The target is a DinB family protein from Micrococcales.

Target sequence: MGRVEGSWRQATDRASALPDGAVDVSVEGEWCFSQTLRHLVFATGAWLSRGIQGAEEPFHPLGQPRAGWEDDGVDLAFFASTPPPYEEMPAVRSERLAQVREFLASVDDAGLDEERRHPWSPEYPETVRSCFHVILEEEWEHLRYALRDLDALDDAAAQGR

Starting minibinder: MKRYIFRDGFVVTASDEDAPPPIRTSEDLDEYMRRFLEEGPKPSAVQLRIAFLLLAEGEEVEQ

Computed backbone of the complex, before any changes:
């Protein structure tokens, strides 16, 4: 039975095994693990729900937009102004990942070429494929940061024991 | 043809052209994602399914 090391499932299991509160710790000024999940929830809403699917209500209030996007057609008052308890994040994250899985189960090569527009700059053209590329890039990039930060948190825990 | 089984019995079947190289470590996954996102031709729907599910779930591969 083979399992790919360094997936989001594995990173989330590692985070859950750390002491209480570790998911709220910032390593070297980076988003904490909880904030990273909130951003990925937002990114899926932006690029799958709005960009690809044209949903009327694409976002979840526990999402977190990236700083500097408040003027680009995103209503910042919609999102929670204070961090939620981490316990609320796994279910919200899992639902968004299930939506991506369901989309991927249905899309074909022709569907990937269909025209779309940038989710908050509609003058910029996209395709289904280019919107999904952003989702993959966000998932990959933030996983790299999360694994590095978890390694640092593991090292700190080992030294303090 | 290769079959990839992910969580909840989600199956992807890929031709030899669509199948990734063996991916077991985070370094293998990173190499695949970098080439996939930064270099190659437009990915197919099969390639996108595999890429996303390996990133998210890291499931076992059935050959």
């Amino acid at each position: 039975m083979g399992r790919v090391e360094g997936s989001w499932r594995q990173a989330t299991d590692r985070a859950s095994a750390l002491p209480d509160g570790a998911v709220d710790v910032s390593v070297e000024g980076e988003w904490c693990f909880s904030q990273t999940l909130r951003h990925l929830v937002f990114a899926t809403g932006a690029w799958l729900s709005r960009g690809i699917q044209g949903a009327e209500e694409p976002f979840h209030p526990l999402g977190q937009p990236r700083a500097g996007w408040e003027d680009d057609g995103v209503d910042l008052a919609f999102f929670a102004s204070t961090p939620p308890p981490y316990e609320e994040m796994p279910a919200v994250r899992s639902e968004r990942l299930a939506q991506v899985r369901e989309f991927l189960a249905s899309v074909d090569d022709a569907g990937l070429d269909e025209e779309r527009r940038h989710p908050w700059s509609p003058e910029y053209p996209e395709t289904v494929r280019s919107c999904f590329h952003v989702i993959l890039e966000e998932e990959w990039e933030h996983l790299r940061y999360a694994l590095r930060d978890l390694d640092a948190l593991d090292d700190a825990a080992a030294q303090g024991r | 043809m290769k079959r990839y089984i992910f969580r909840d019995g989600f199956v992807v079947t890929a031709s030899d052209e669509d199948a990734p190289p063996p991916i077991r470590t985070s370094e293998d996954l990173d190499e695949y994602m970098r080439r996939f996102l930064e270099e190659g031709p437009k990915p197919s729907a099969v390639q996108l399914r595999i890429a996303f599910l390996l990133l998210a779930e890291g499931e076992e591969v059935e050959q």

All structures and outcomes described here are computed predictions, not laboratory measurements.

## Mutant 1

Changing binder Leu37 to Ile, Glu57 to Thr and Gly58 to Tyr is predicted to destabilize the complex. Ile37, in the first helix, still meets target His133, Leu136 and Glu137 but loses Trp140. Thr57 gives up a salt bridge to target Arg101, while Tyr58 gains contact with target Arg3 and Arg9. The losses may outweigh the gains, and the starting sequence remains the working design.

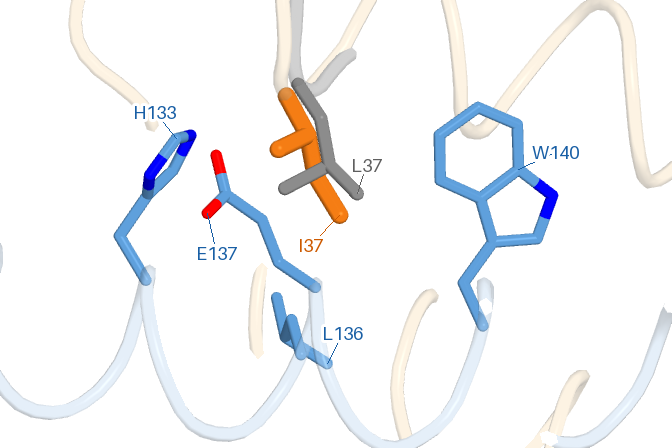
Binder Leu37 to Ile, old side chain gray and new orange, with target His133, Leu136, Glu137 and Trp140 in blue. These views use one predicted model apiece and draw its polar contacts as dashes; some don't hold up in repeat predictions, and the text doesn't count them.

## Mutant 2

Binder Ser44 to Gln leaves predicted stability about the same. The longer loop residue rests against target Asp109 and hydrogen-bonds to Arg129, without evident benefit. Serine stays.

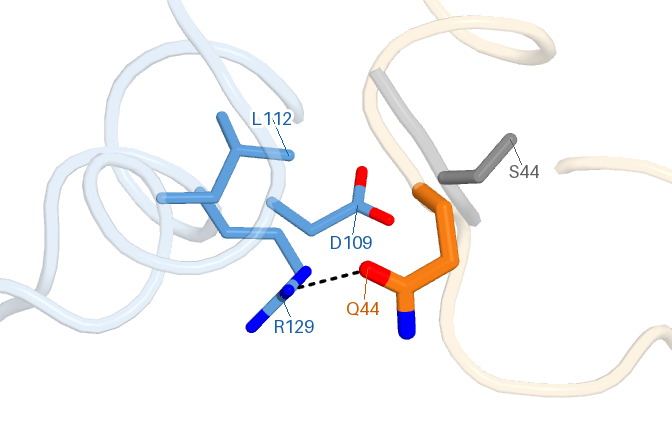
Binder Ser44 to Gln, with target Asp109, Leu112 and Arg129.

## Mutant 3

Binder Asp30 to Asn is predicted to stabilize the complex. This first-helix residue keeps its hydrogen bond to target Trp140 and still touches Arg144, but the neutral amide loses the salt bridge to that arginine and the packing against the tryptophan. These contacts do not explain the gain. Asn30 enters the working design.

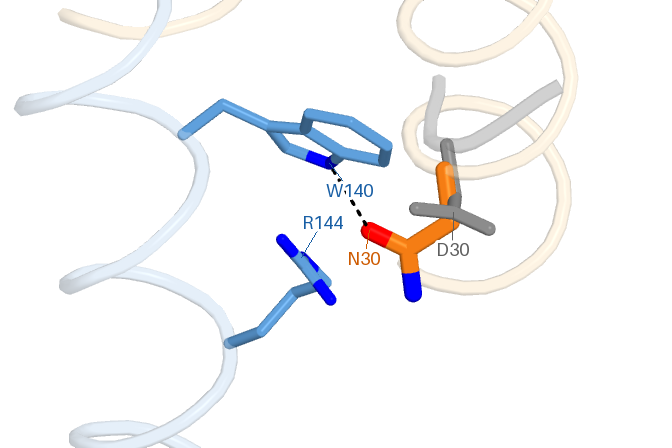
Binder Asp30 to Asn, with target Trp140 and Arg144.

## Mutant 4

Strong destabilization is predicted for binder Ala51 to Gly with Leu55 to Arg. Arg55 keeps the backbone hydrogen bond to target Trp8 but brings a charge beside Trp140 and Leu143. Gly51 loses a faint contact with target Leu136, and its flexibility may loosen the binder's second helix. Either could be costly, and neither is kept.

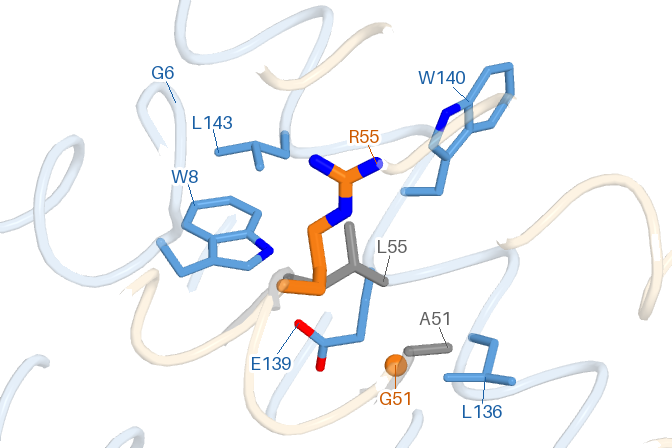
Binder Ala51 to Gly and Leu55 to Arg, with target Trp8, Leu136, Trp140 and Leu143.

## Mutant 5

Together, binder Asn30 to Ser, Ala45 to Arg and Ala51 to Arg are predicted to destabilize the complex greatly. The short serine loses the hydrogen bond to target Trp140. Arg45 reaches target Leu112 and Arg51 lies against target Leu136, so both put bulky, charged groups near hydrophobic side chains, plausibly a poor match. All three are dropped.

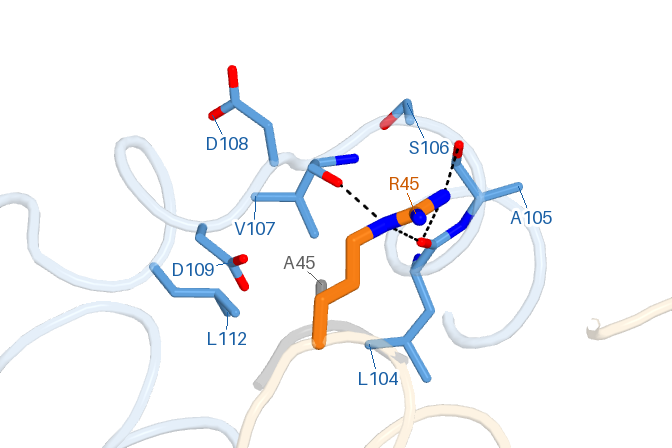
Binder Ala45 to Arg, with target Val107, Asp108, Asp109 and Leu112.

## Mutant 6

With binder Asn30 to Trp and Phe36 to Ile, predicted stability hardly moves. Trp30 trades a hydrogen bond for broad contact with target Trp140, Leu143, Arg144 and Leu147, while Ile36 lets go of target Leu136. The effects may cancel, and the working design is unchanged.

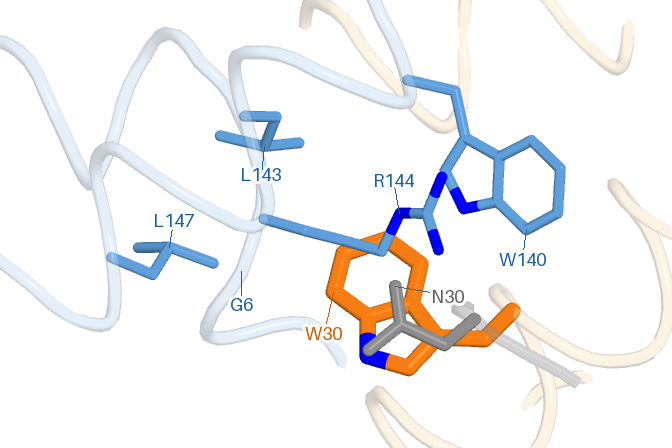
Binder Asn30 to Trp, with target Trp140, Leu143, Arg144 and Leu147.

## Mutant 7

Binder Asn30 to Asp, Leu37 to Phe and Ala56 to Lys are predicted to destabilize the complex. Phe37 has the same partners as leucine, and Lys56 adds contact with target Leu97. Asp30 restores the salt bridge to target Arg144, yet it ranks below asparagine in isolation and probably contributes to the decline. None is retained.

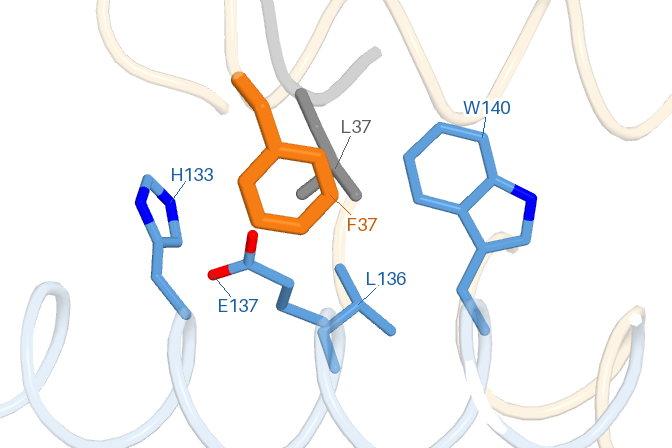
Binder Leu37 to Phe, with target His133, Leu136, Glu137 and Trp140.

## Mutant 8

The prediction for binder Phe36 to Tyr is a destabilized complex. Phenylalanine leans on target Leu136 from the first helix, whereas tyrosine finds no lasting partner, perhaps because its hydroxyl suits this nonpolar spot poorly. Ile36 loses the same contact in mutant 6, where Trp30 may compensate. Phe36 stays.

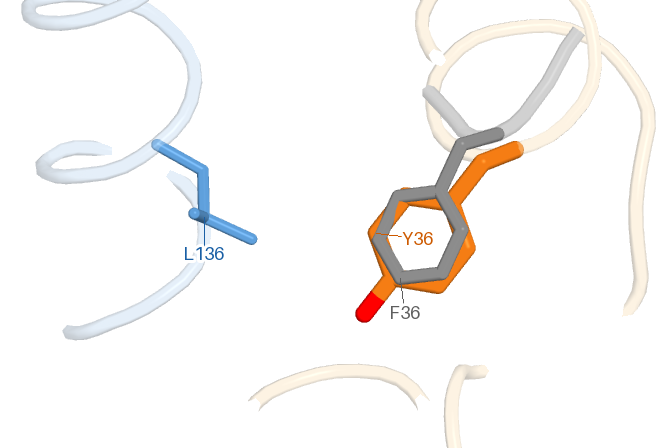
Binder Phe36 to Tyr, with target Leu136.

## Mutant 9

Combining binder Leu48 to Ala, Leu55 to Phe and Glu60 to Gln is predicted to destabilize the complex. Ala48 keeps target Phe132 but no longer reaches Leu112. The larger Phe55 touches more residues, though its backbone hydrogen bond shifts from target Trp8 to Ser7, and position 60 stays peripheral. The second helix may sit less snugly, and the set is discarded.

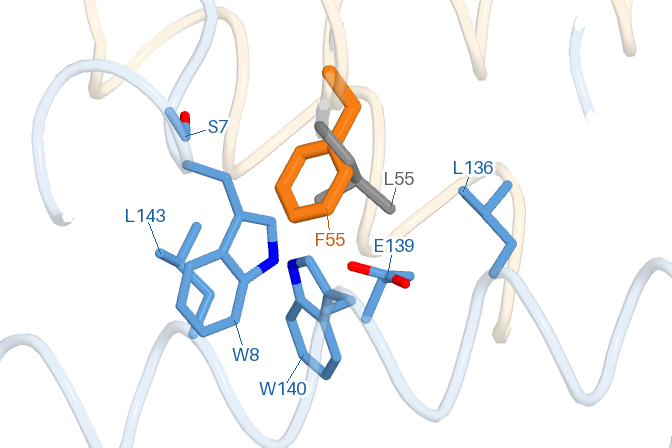
Binder Leu55 to Phe, with target Ser7, Trp8, Glu139, Trp140 and Leu143.

## Mutant 10

Destabilization is predicted for binder Ser26 to Asp with Leu53 to Val. Asp26 loses light contacts that include target Glu5, which may repel it. Valine, shorter and less suited to a helix than leucine, loses target Arg101. Neither replacement is kept.

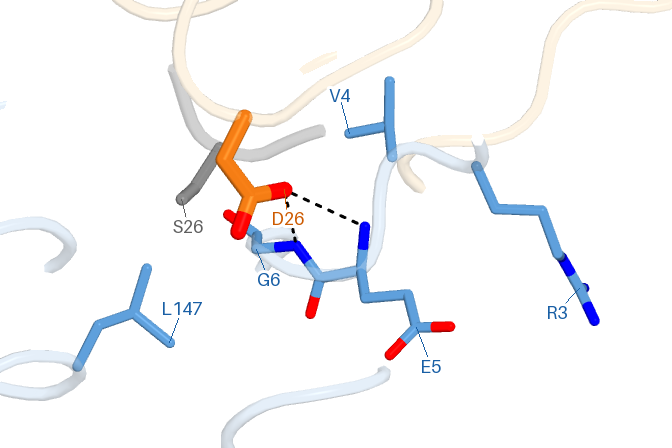
Binder Ser26 to Asp, with target Glu5, Gly6 and Leu147.

## Mutant 11

Binder Glu59 to Pro and Glu60 to Pro are predicted to stabilize the complex. These tail positions at most graze the target, before or after. Elsewhere, binder Asp8 and Glu57 gain salt bridges to target Arg9, so the prolines may act indirectly by stiffening the tail. Both join the working design.

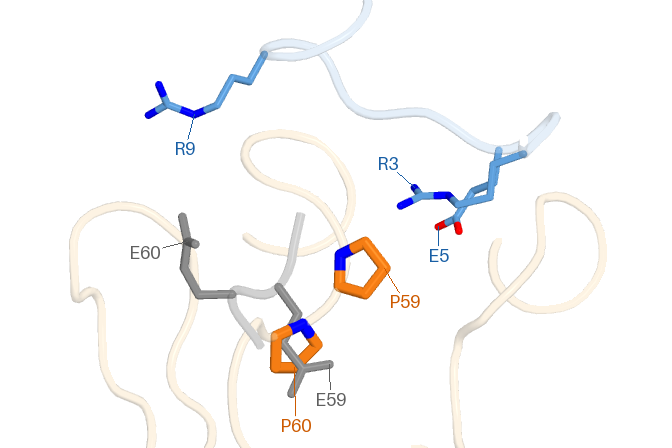
Binder Glu59 to Pro and Glu60 to Pro, with target Arg3, Glu5 and Arg9.

## Mutant 12

Changing binder Arg7 to Pro, Gly40 to Asn and Arg49 to Leu is predicted to stabilize the complex. Pro7 removes a positive charge beside target Arg9, probably easing repulsion. In the second helix, Leu49 gives up hydrogen bonds to the target backbone at Leu104 and Val107 and settles against Arg101, Leu104 and Ala105. Binder position 40 stays off the interface. The credit cannot be divided, and all three carry forward.

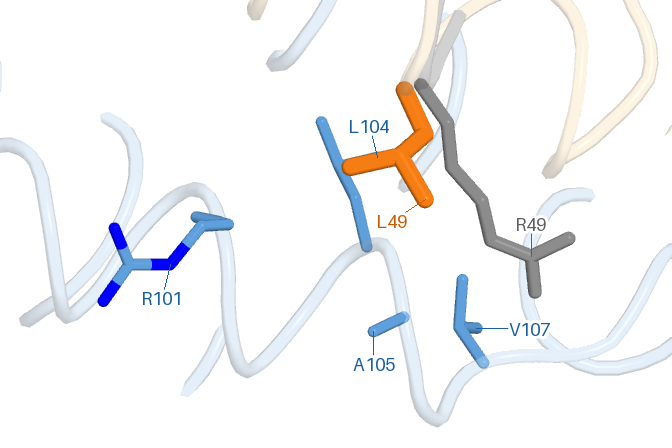
Binder Arg49 to Leu, with target Arg101, Leu104, Ala105 and Val107.

## Mutant 13

Binder Phe52 to Leu has little predicted effect on stability. Leucine loses target Leu97 but still covers Val100, Arg101, Leu104 and Leu136, suggesting that a smaller hydrophobic residue suffices. The working design keeps phenylalanine.

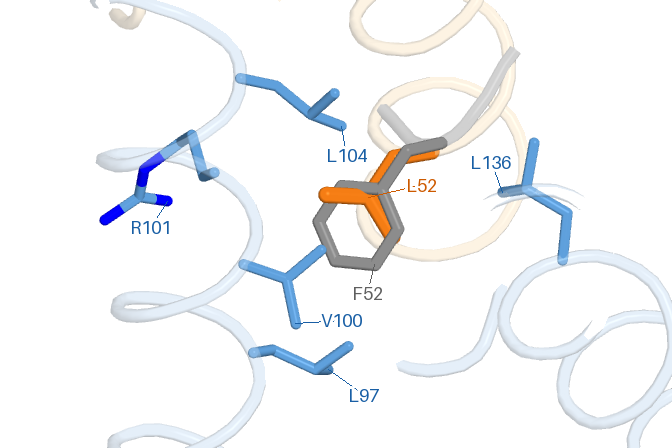
Binder Phe52 to Leu, with target Leu97, Val100, Arg101, Leu104 and Leu136.

## Mutant 14

Pairing binder Asn30 to Gln with Pro43 to Tyr is predicted to destabilize the complex sharply. The binder docks differently: Gln30 meets target His133 instead of Trp140 and Arg144, and Tyr43 loses the packing and backbone hydrogen bond with target Arg129. Proline may help shape this loop, but the shift cannot be assigned to either replacement. Both are rejected.

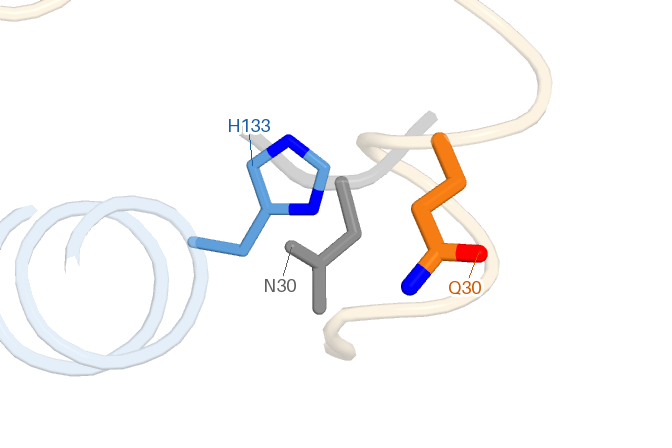
Binder Asn30 to Gln near target His133, with the old binder laid onto the new pose.

## Mutant 15

For binder Ser44 to Arg, predicted stability is essentially unchanged. Like glutamine earlier, arginine reaches target Asp109 to no clear advantage, so this loop position seems tolerant. Serine remains.

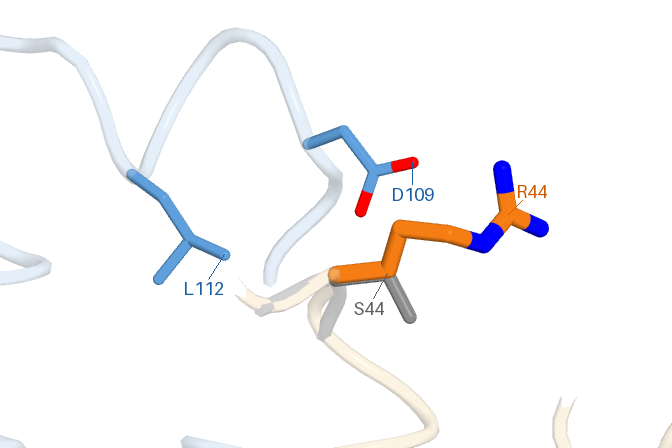
Binder Ser44 to Arg, with target Asp109 and Leu112.

## Mutant 16

Binder Ala56 to Ile is predicted to be roughly neutral. Isoleucine adds contact with target Trp8 and Leu97 and preserves the backbone hydrogen bond to Arg9, which may matter more than side-chain size. It is not adopted.

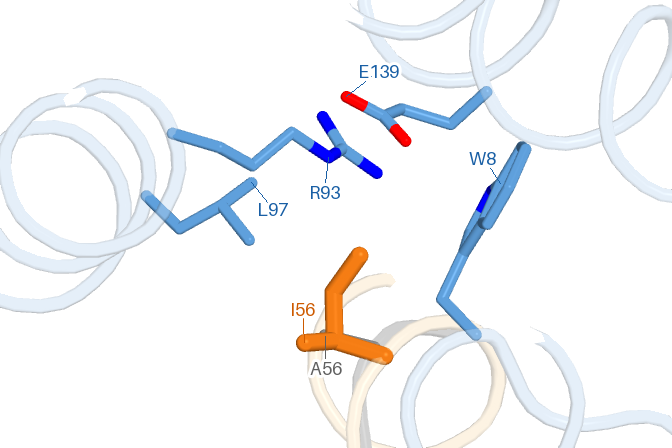
Binder Ala56 to Ile, with target Trp8 and Leu97.

## Mutant 17

Binder Phe10 to Asp, Phe52 to Leu and Ala56 to Ile leave predicted stability much as it is. On the second strand, Asp10 loses target Ala105 and only brushes Arg101. Leu52 loses target Leu97 and Leu104, while Ile56 picks up target Trp8 and Leu97, possibly compensating. The working design stands.

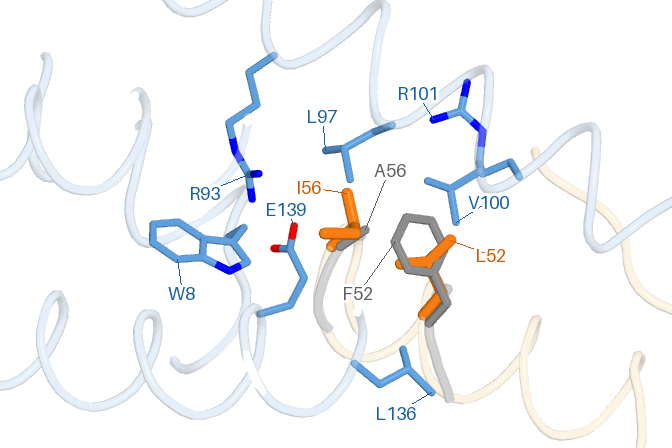
Binder Phe52 to Leu and Ala56 to Ile, with target Trp8, Leu97, Val100, Arg101 and Leu136.

## What the predictions favor

The best design is mutant 12, predicted to form a far more stable complex than the start. It carries Arg7 to Pro, Asp30 to Asn, Gly40 to Asn, Arg49 to Leu, Glu59 to Pro and Glu60 to Pro.

Final sequence: MKRYIFPDGFVVTASDEDAPPPIRTSEDLNEYMRRFLEENPKPSAVQLLIAFLLLAEGPPVEQ

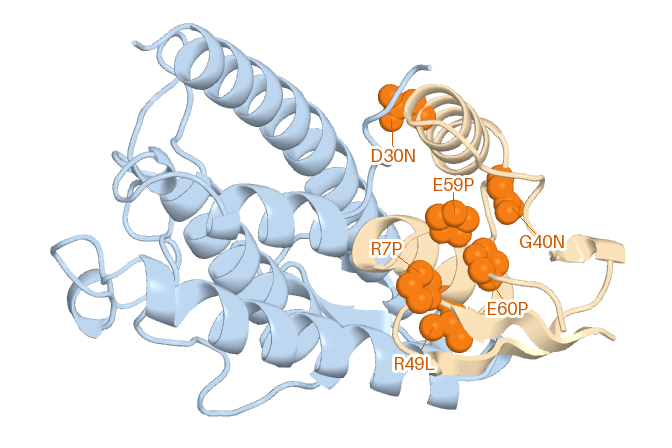
The final complex, target pale blue and binder pale orange, with side chains that differ from the start as orange spheres.

On the binder's first helix, the predictions favor neutral Asn30 over aspartate beside target Trp140, Phe36 against target Leu136, and Leu37 against target His133 and Trp140. On the second, they favor hydrophobic residues at 48, 49, 52, 53 and 55, covering the target surface around Arg101, Leu104, Phe132 and Trp140, with phenylalanine or leucine serving at 52. Binder Pro43, Ala45, Leu55 and Ala56 supply backbone hydrogen bonds, and acidic Asp8 and Glu57 pair with target Arg101 and Arg9.

The predictions argue against tyrosine at binder position 36. Less certainly, because the evidence comes from combined replacements, they disfavor arginine at 7, 45, 49, 51 or 55, smaller residues at 48 or 53, and loss of Pro43. Extra contacts alone, as at 44 and 56, bring no predicted gain.